# Side-chain swaps in an antibody against a Lachnospiraceae HPr domain-containing protein

How can a binder cover exposed hydrocarbon without stranding nearby charges away from water? The target, an HPr domain-containing protein from Lachnospiraceae, poses this problem: its helices display methionine, leucine, isoleucine and valine, with lysine, aspartate and backbone polar groups close by.

Target sequence: MEIRIKLNTVKNAMLFATVCDNYEEDIDYICGRYQIDAKSILGIMGIGLERECTVVFHSEDEYVKNKFKEDMKLWIVEE

Starting antibody Fv: VH: QVQLVQSGAEVKKPGSSVKVSCKASGGTSDNYELSWVRQAPGQGLEYLGYIMHLFGFTRYNQKFKGRVTITADKSTSTAYMELSSLRSEDTAVYYCARWEFYDEGSYVDVYWGQGTMVTVSS VL: DVVMTQSPLSLPVTLGQPASISCRSSQSQPPGTAELFLYWFQQRPGQSPRRLIYKASNRFSGVPDRFSGSGSGTDFTLKISRVEAEDVGVYYCMQIVNTTYTFGQGTKLEIK

Predicted structure:
């Protein structure tokens, strides 16, 4: 499942990484050509925060995917 | 400018636990993580884990299989690392390192404590 | 597990001469990503580590410009254009892989 997000602030990035770590699933944070583990705060900071990025949630479980999408709602920018 | 001051040297017996403190002064940001790194005599650096200040989230190097616990006390600006079930190979200097994030994540800085020698001997 | 391999492990240098330290990661990361997570630290004798380079090539504030970093993919280099007596110590590369900090073995720089 792919979700477009924009974190904007360090506080949001820290919260985002914390939320992602609550999931056992692999989660990618993709910004242009960069792809990192979404659970890595230092990686997220290395890319920068004032840009749109794609989060890839690796699951086939519709319940877990819907829960993850709800957790991301504060940062979703996709139309 | 952040300064990190760690607790003093400790001598421990195998099987016991040690708790090392790291007190910060001069910090201006809530946006930081504090990690712990150790260095056995004559050896390189080894990562133990971190605590993310703002939300208290912790993450550990799986090598230690739950022997490491990292905590913080906001009221005293002090972080702690506790290592349990000590072995002779845990003899090392233990460092805290504080990663501060600035400019909406475009700039990062890191500050190191002075180190705490922990000796595990029978 | 990811291994960071430094070369050489011991580096005797004449004062005023250049020095070069290599760091290689055992694991490839997506193109352009590895550079974001590559750091260099200096540890002078009897001291704690101190910051040198972040994102493979950026000097931390207060680091002399004789220090430079470069590299991409799995191969990274720290260079000192002219070694000074204060540069004696051990140099570590570090990469963040899967939220874990992985250090190289260290390179001991000594004056001949």
């Amino acid at each position: 499942m792919e979700i477009r997000i924009k974190l904007n602030t360090v506080k949001n990035a820290m919260l985002f990484a914390t939320v992602c770590d609550n999931y056992e699933e692999d989660i990618d944070y993709i910004c242009g050509r960069y792809q990192i583990d979404a659970k890595s705060i230092l990686g997220i900071m290395g890319i920068g925060l004032e840009r749109e990025c794609t989060v890839v949630f690796h699951s086939e479980d519709e319940y877990v995917k819907n829960k993850f999408k709800e957790d991301m709602k504060l940062w979703i920018v996709e139309e | 400018q952040v300064q990190l001051v760690q607790s003093g040297a400790e001598v421990k017996k195998p099987g016991s636990s040690v708790k090392v403190s790291c007190k910060a002064s001069g910090g201006t940001s809530d946006n930081y993580e504090l990690s712990w790194v150790r260095q056995a005599p004559g050896q390189g650096l080894e990562y133990l884990g971190y605590i993310m200040h703002l939300f208290g989230f912790t993450r550990y190097n799986q090598k230690f299989k739950g022997r490491v616990t990292i905590t913080a006390d906001k009221s005293t600006s002090t972080a702690y690392m506790e290592l349990s079930s000590l072995r002779s190979e845990d003899t090392a200097v233990y460092y805290c390192a504080r990663w501060e994030f600035y400019d909406e994540g475009s700039y990062v800085d890191v500050y190191w404590g002075q180190g705490t020698m922990v000796t595990v001997s029978s | 597990d990811v291994v960071m391999t430094q070369s050489p492990l011991s580096l005797p240098v004449t004062l005023g001469q250049p020095a070069s330290i290599s760091c290689r990661s055992s694991q490839s990361q997506p193109p352009g990503t590895a550079e974001l997570f590559l750091y260099w630290f200096q540890q002078r004798p009897g001291q704690s580590p101190r910051r040198l380079i972040y994102k493979a090539s950026n000097r931390f504030s207060g680091v002399p410009d004789r220090f430079s970093g470069s590299g991409s993919g799995t191969d990274f280099t720290l260079k000192i254009s002219r070694v000074e007596a204060e540069d004696v110590g051990v140099y570590y590369c570090m990469q963040i892989v899967n939220t874990t900090y992985t250090f190289g073995q260290g390179t001991k720089l000594e004056i001949k």

Residues are numbered sequentially along each chain, not by an antibody scheme. All structures and binding effects here are computed, and none has been checked by experiment. Each design is compared with the parent, the best variant so far.

## Design 1: heavy-chain F101Y

Problem: Heavy-chain F101, in CDR-H3, rests against target V10, M14, L42 and M45. What happens when F101Y adds a hydroxyl to its ring?

Solution: The design is predicted to bind worse, so the parent stays. The tyrosine cannot be placed reliably, but this nonpolar patch probably offers little to a longer side chain with a polar tip.

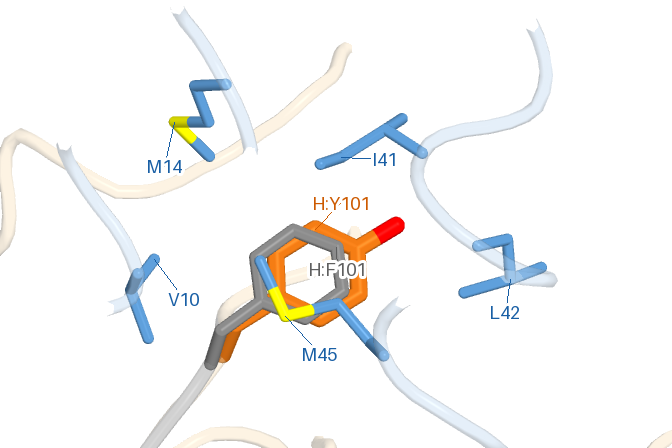
Heavy-chain F101Y, with the old side chain gray, the new one orange, and target V10, M14, I41, L42 and M45 blue. Here and below, any dashes link polar atoms that lie close in one sampled model; only those that persist from model to model count as bonds in the text.

## Design 2: heavy-chain F55Y

Problem: Heavy-chain F55, in CDR-H2, lies on target M14 and L15. How does the same added hydroxyl fare in F55Y?

Solution: Predicted binding is about the same, and the swap is not kept. Y55 retains those contacts, reaches target T18 and hydrogen-bonds to the backbone of target K11. The new bond may only repay the cost of taking the hydroxyl out of water.

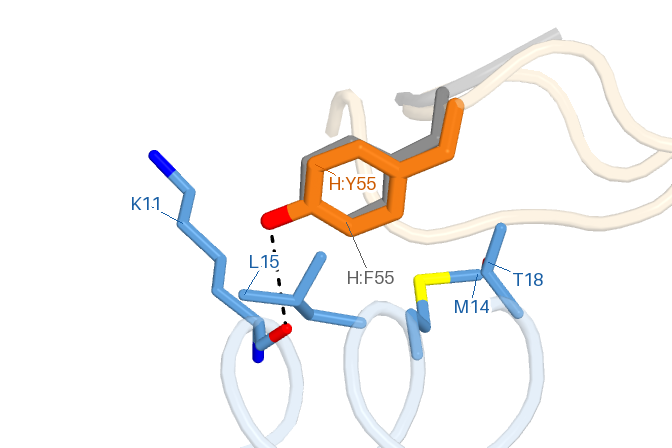
Heavy-chain F55Y with target K11, M14, L15 and T18.

## Design 3: light-chain T33F

Problem: Light-chain T33, in CDR-L1, only grazes target R33, Y34, Q35 and I36. What does the larger, nonpolar side chain of T33F do?

Solution: This variant is predicted to bind worse and is set aside. Its modelled position is uncertain. The ring may lack room beside the target strand, and it gives up threonine's ability to hydrogen-bond.

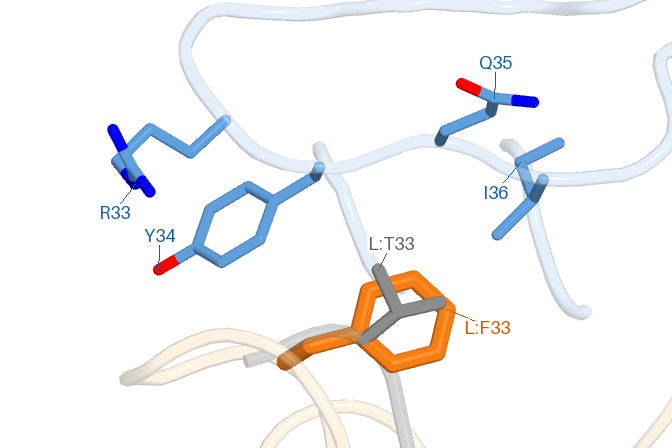
Light-chain T33F with target R33, Y34, Q35 and I36.

## Design 4: heavy-chain W99L

Problem: Heavy-chain W99, in CDR-H3, presses on target L42. How does W99L, smaller but still hydrophobic, compare?

Solution: Predicted binding is worse, so tryptophan remains. No dependable structure emerges, but leucine may be unable to fill the space that the broad indole occupies against target L42.

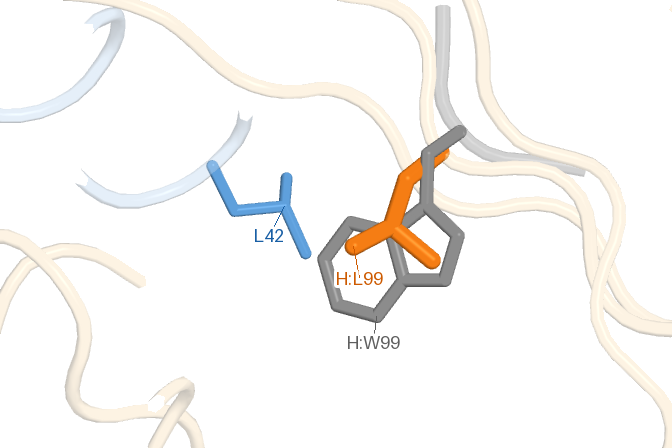
Heavy-chain W99L, overlaid on the parent's pose, with target L42.

## Design 5: heavy-chain E33D

Problem: Heavy-chain E33, in CDR-H1, also touches target L42. What follows when E33D keeps the charge but shortens the side chain?

Solution: The swap is predicted to worsen binding and is dropped. Without a trustworthy pose, the contacts cannot say why. One possibility is that a carboxylate held nearer the backbone sits poorly beside this hydrophobic surface.

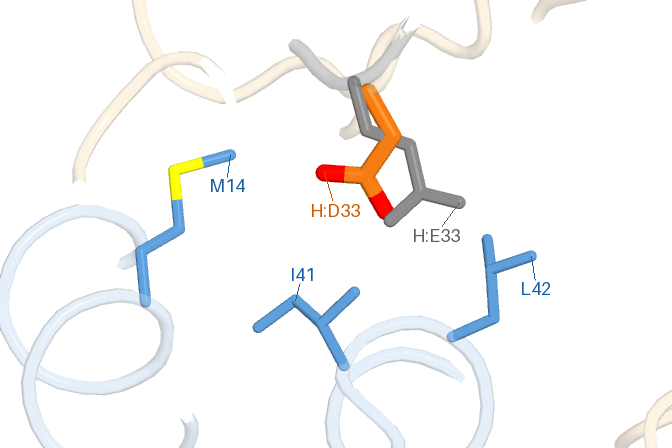
Heavy-chain E33D, overlaid on the parent's pose, with target M14, I41 and L42.

## Design 6: light-chain L36D

Problem: Light-chain L36, in CDR-L1, nestles against target Y34, G46 and I47. What is the effect of introducing a charge with L36D?

Solution: The design is predicted to bind worse, leaving the parent in place. Where the aspartate settles is unclear. It likely loses nonpolar packing and pays to shed water, with no positive partner among those residues.

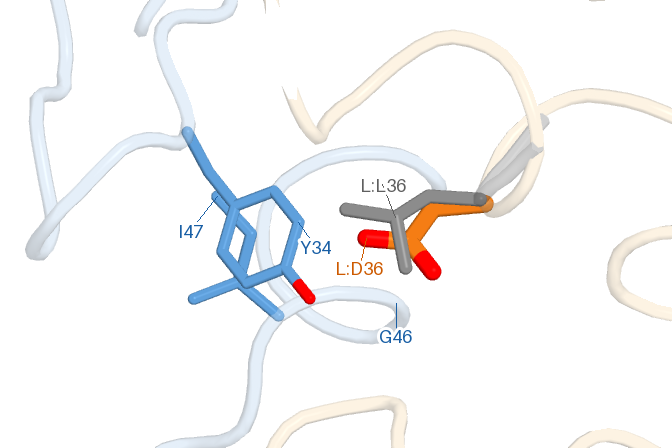
Light-chain L36D, overlaid on the parent's pose, with target Y34, G46 and I47.

## Design 7: heavy-chain R59Q

Problem: Heavy-chain R59, in CDR-H2, forms a salt bridge with target D21. How does the neutral amide of R59Q fare?

Solution: Binding is predicted to be worse, and arginine stays. The new contacts are unresolved, but glutamine is shorter and uncharged, so loss of the salt bridge is the likely cause.

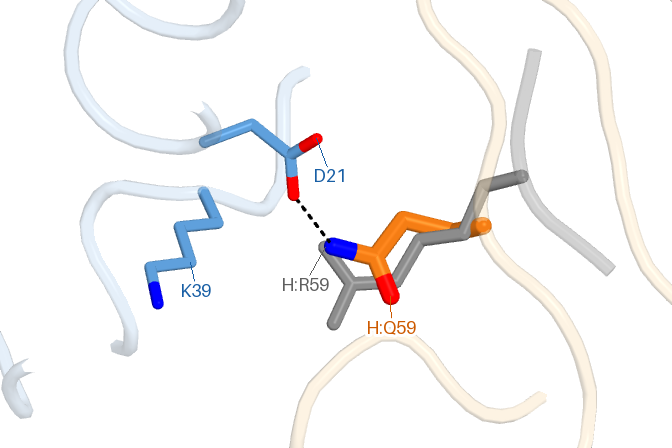
Heavy-chain R59Q with target D21 and K39.

## Design 8: heavy-chain F101Q

Problem: Heavy-chain F101 covers target V10, M14, L42 and M45. What if F101Q replaces its ring with a slimmer, flexible amide?

Solution: The variant is predicted to bind worse and is not carried forward. Its geometry is too uncertain to interpret. As with tyrosine, a polar group probably finds few partners among these hydrophobic side chains.

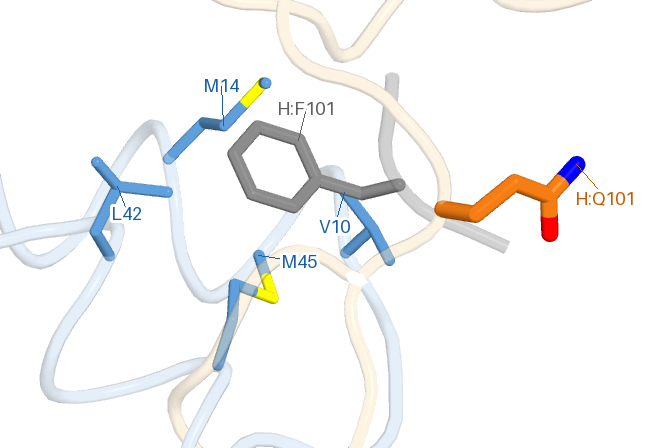
Heavy-chain F101Q, overlaid on the parent's pose, with target V10, M14, L42 and M45.

## Design 9: heavy-chain F101L

Problem: Heavy-chain F101L puts a branched aliphatic side chain where the ring meets target V10, M14, L42 and M45. How does it compare?

Solution: This design is predicted to bind far better and becomes the parent. L101 keeps target V10, M14 and M45 and trades L42 for I41. Elsewhere, heavy-chain M52 also reaches target I41, heavy-chain N31 hydrogen-bonds to target K11, and heavy-chain D103 hydrogen-bonds to the backbone of target V10. Heavy-chain E104 no longer sits near the like charge of target E50.

Leucine seems to fit the patch more closely than phenylalanine, letting neighboring loops settle. Since glutamine is predicted to do worse, removing the ring is apparently not enough: the replacement should also be nonpolar.

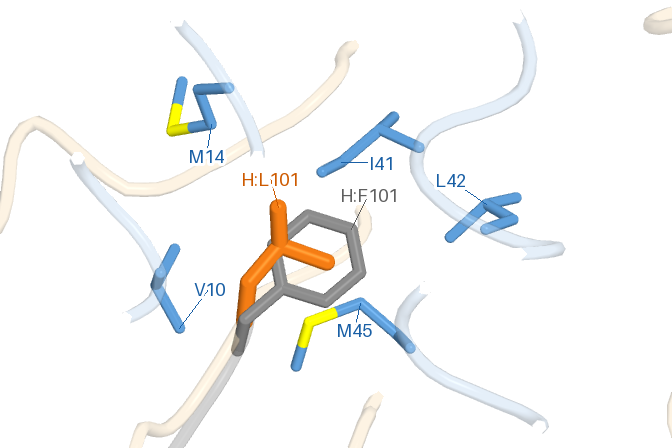
Heavy-chain F101L with target V10, M14, I41, L42 and M45.

## Design 10: heavy-chain F57H and light-chain N98K

Problem: Heavy-chain F57, in CDR-H2, leans on target D21, while light-chain N98, in CDR-L3, just brushes target D37. What do F57H and N98K do together?

Solution: The pair is predicted to bind better, and both swaps enter the parent. H57 lies against target T18 and D21 and hydrogen-bonds to D21. K98 makes only glancing contact with target D26, D37 and S40. Histidine plausibly suits a carboxylate better than phenylalanine does, and lysine may be drawn to the nearby acids, but neither swap can be credited separately.

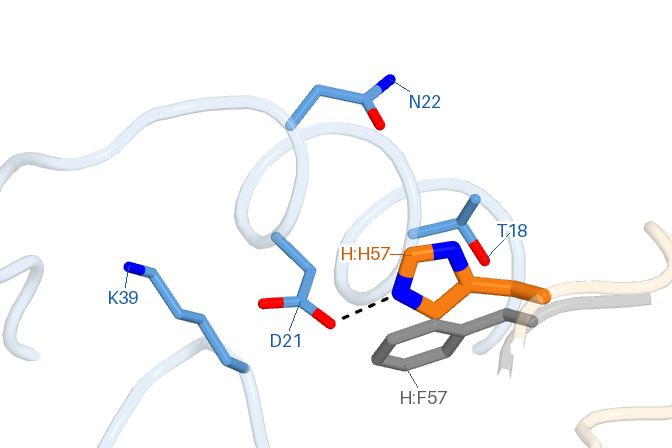
Heavy-chain F57H with target T18, D21, N22 and K39.

## Design 11: light-chain T99S

Problem: Light-chain T99, in CDR-L3, sits against target K39 and S40. What comes of removing its methyl group with T99S?

Solution: Predicted binding hardly changes, so threonine stays. S99 only skims target D37, K39 and S40, which suggests that the methyl's packing against this loop contributes little.

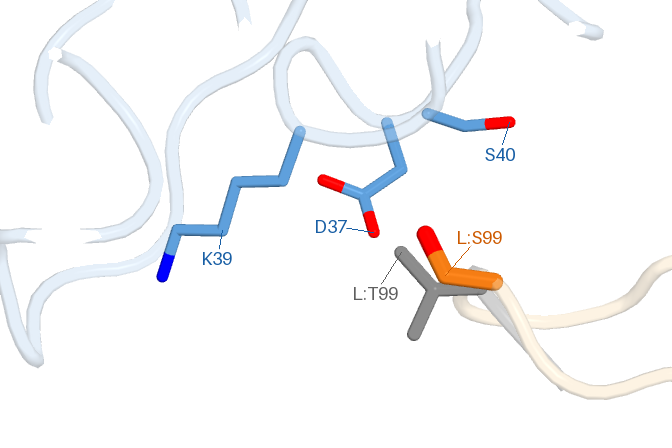
Light-chain T99S with target D37, K39 and S40.

## Design 12: heavy-chain E33D and H57Y

Problem: Heavy-chain E33 now lightly touches target I41 and L42. Heavy-chain H57 contacts target T18 and hydrogen-bonds to target D21. How do E33D and H57Y fare in combination?

Solution: The design is predicted to bind worse, and neither swap is kept. D33 remains at the fringe of target I41 and L42. Y57 still touches and hydrogen-bonds to target D21 but loses T18, while heavy-chain V108 gains contact with target L42. The lost packing may matter, but E33D alone is unfavorable in an earlier parent, so tyrosine need not be responsible.

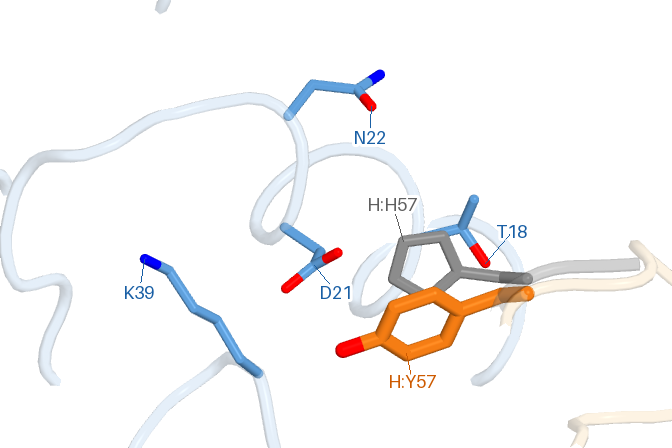
Heavy-chain H57Y with target T18, D21, N22 and K39.

## Design 13: light-chain F37L

Problem: Light-chain F37, in CDR-L1, lies over target I36 and G43. What results from the smaller hydrophobic side chain of F37L?

Solution: Predicted to bind better, this design becomes the parent. L37 keeps target I36 and lets go of G43. Light-chain K98 now rests against target D37, while heavy-chain L54 loses contact with target M14. Removing the ring may let the light chain seat more comfortably, though the contacts at L37 alone do not explain the gain.

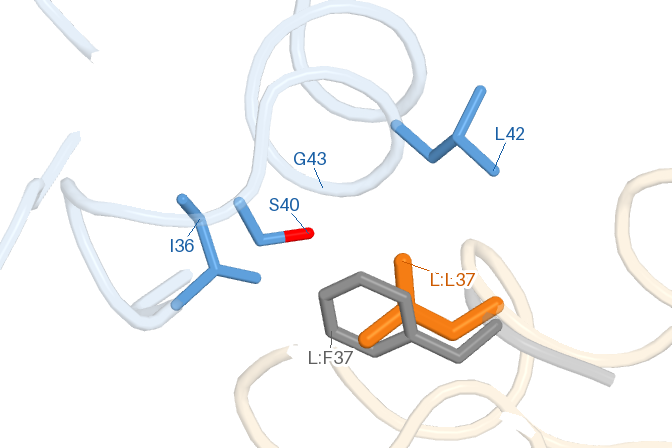
Light-chain F37L with target I36, S40, L42 and G43.

## Design 14: light-chain P31L

Problem: Light-chain P31, in CDR-L1, has only slight contact with target R33. What happens when P31L frees the backbone and extends the side chain?

Solution: The variant is predicted to bind about as well as the parent, which is retained. L31 merely brushes target R33 and Y34, so the position is probably too peripheral for the extra hydrocarbon to matter.

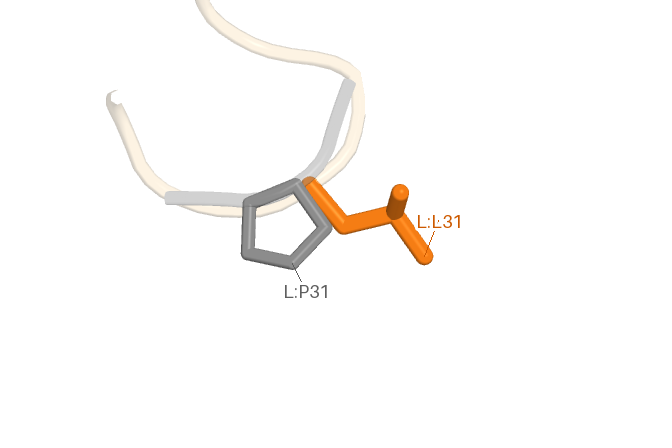
Light-chain P31L, with no target residue near enough to be drawn.

## Design 15: heavy-chain Y32I

Problem: Heavy-chain Y32, in CDR-H1, grazes target M14. How does Y32I, which exchanges a phenol for a branched hydrocarbon, compare?

Solution: There is little change in predicted binding, and tyrosine stays. I32 has similarly faint contact with target M14. Heavy-chain E33 gains packing against target L42, while heavy-chain N31 loses its hydrogen bond to target K11. These shifts may cancel, or both may be minor.

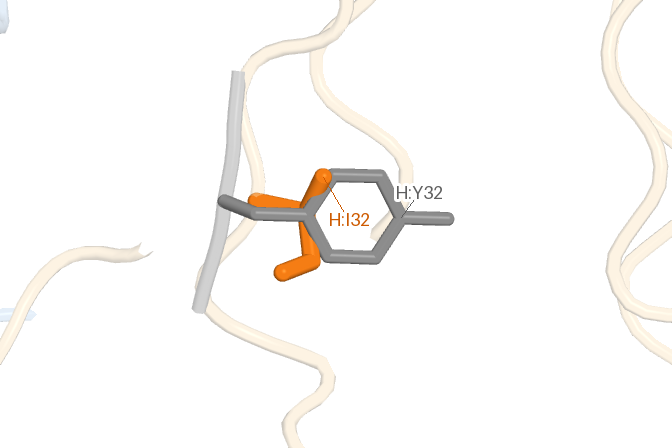
Heavy-chain Y32I, with no target residue near enough to be drawn.

## Design 16: heavy-chain N31R

Problem: Heavy-chain N31, in CDR-H1, touches target V10 and M14 and hydrogen-bonds to target K11. What does the long, positive side chain of N31R do?

Solution: Predicted binding stays roughly level, so the swap is not adopted. R31 lies along target V10, K11 and M14, but loses the hydrogen bond and brings a like charge near K11. Heavy-chain E33 and L54 gain contact with target L42 and M14, respectively. The added packing may offset the poorer electrostatics.

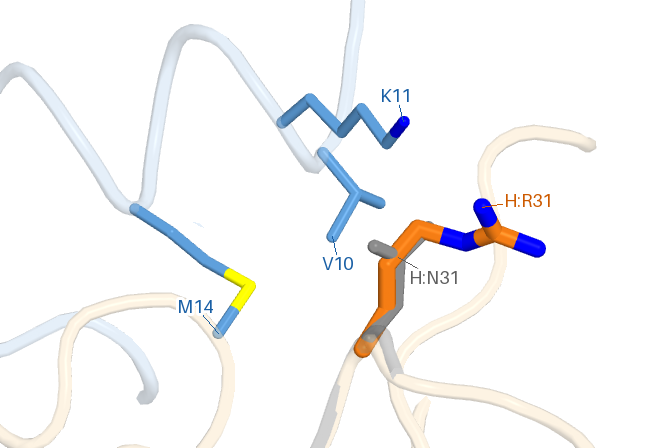
Heavy-chain N31R with target V10, K11 and M14.

## Design 17: heavy-chain E33A

Problem: In this parent, heavy-chain E33 rests on target I41. What if E33A removes its charge and most of its length?

Solution: The design is predicted to bind about the same, and the parent stands. A33 makes no consistent target contact, while heavy-chain L54 regains target M14. Glutamate appears dispensable here. The E33D penalty may therefore reflect a misplaced charge more than a lost contact, although the parents differ.

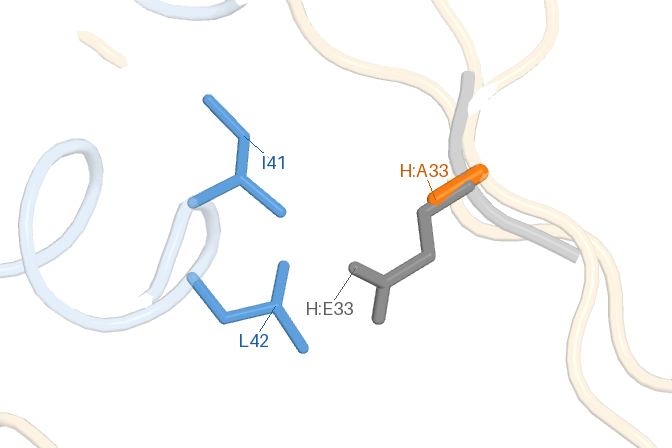
Heavy-chain E33A with target I41 and L42.

## The resulting antibody

Design 13 ranks best overall and is predicted to bind far better than the start. It carries heavy-chain F57H and F101L with light-chain F37L and N98K. In its confidently modelled interface, light-chain K98 forms a salt bridge with target D37 and a backbone hydrogen bond to target S40.

Final sequence: VH: QVQLVQSGAEVKKPGSSVKVSCKASGGTSDNYELSWVRQAPGQGLEYLGYIMHLFGHTRYNQKFKGRVTITADKSTSTAYMELSSLRSEDTAVYYCARWELYDEGSYVDVYWGQGTMVTVSS VL: DVVMTQSPLSLPVTLGQPASISCRSSQSQPPGTAELLLYWFQQRPGQSPRRLIYKASNRFSGVPDRFSGSGSGTDFTLKISRVEAEDVGVYYCMQIVKTTYTFGQGTKLEIK

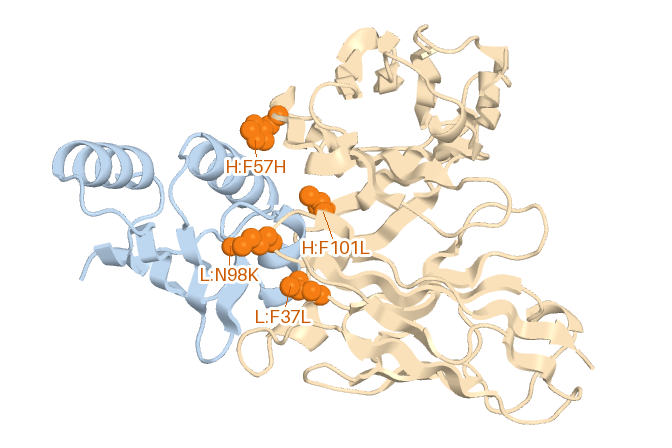
The whole final complex, with the target pale blue, the binder pale orange, and side chains that differ from the start as orange spheres.

## What this target wants from a binder

The predictions favor a hydrophobic center with side chains sized to each position. Heavy-chain 101 does best with leucine against target V10, M14, I41 and M45, and light-chain 37 prefers leucine beside target I36. Heavy-chain 99 favors the larger tryptophan over target L42, while light-chain L36 covers target Y34, G46 and I47.

Around that center, they favor polar partners for the target's acids: heavy-chain R59 for target D21 and, supported only as a pair, heavy-chain H57 and light-chain K98 for target D21 and D37. The swaps tried at heavy-chain 31, 32 and 55 and light-chain 31 and 99 make little predicted difference.

The predictions argue against polar groups at heavy-chain 101, aspartate at light-chain 36 or heavy-chain 33, a bulky ring at light-chain 33, shrinking heavy-chain W99, and neutralizing heavy-chain R59.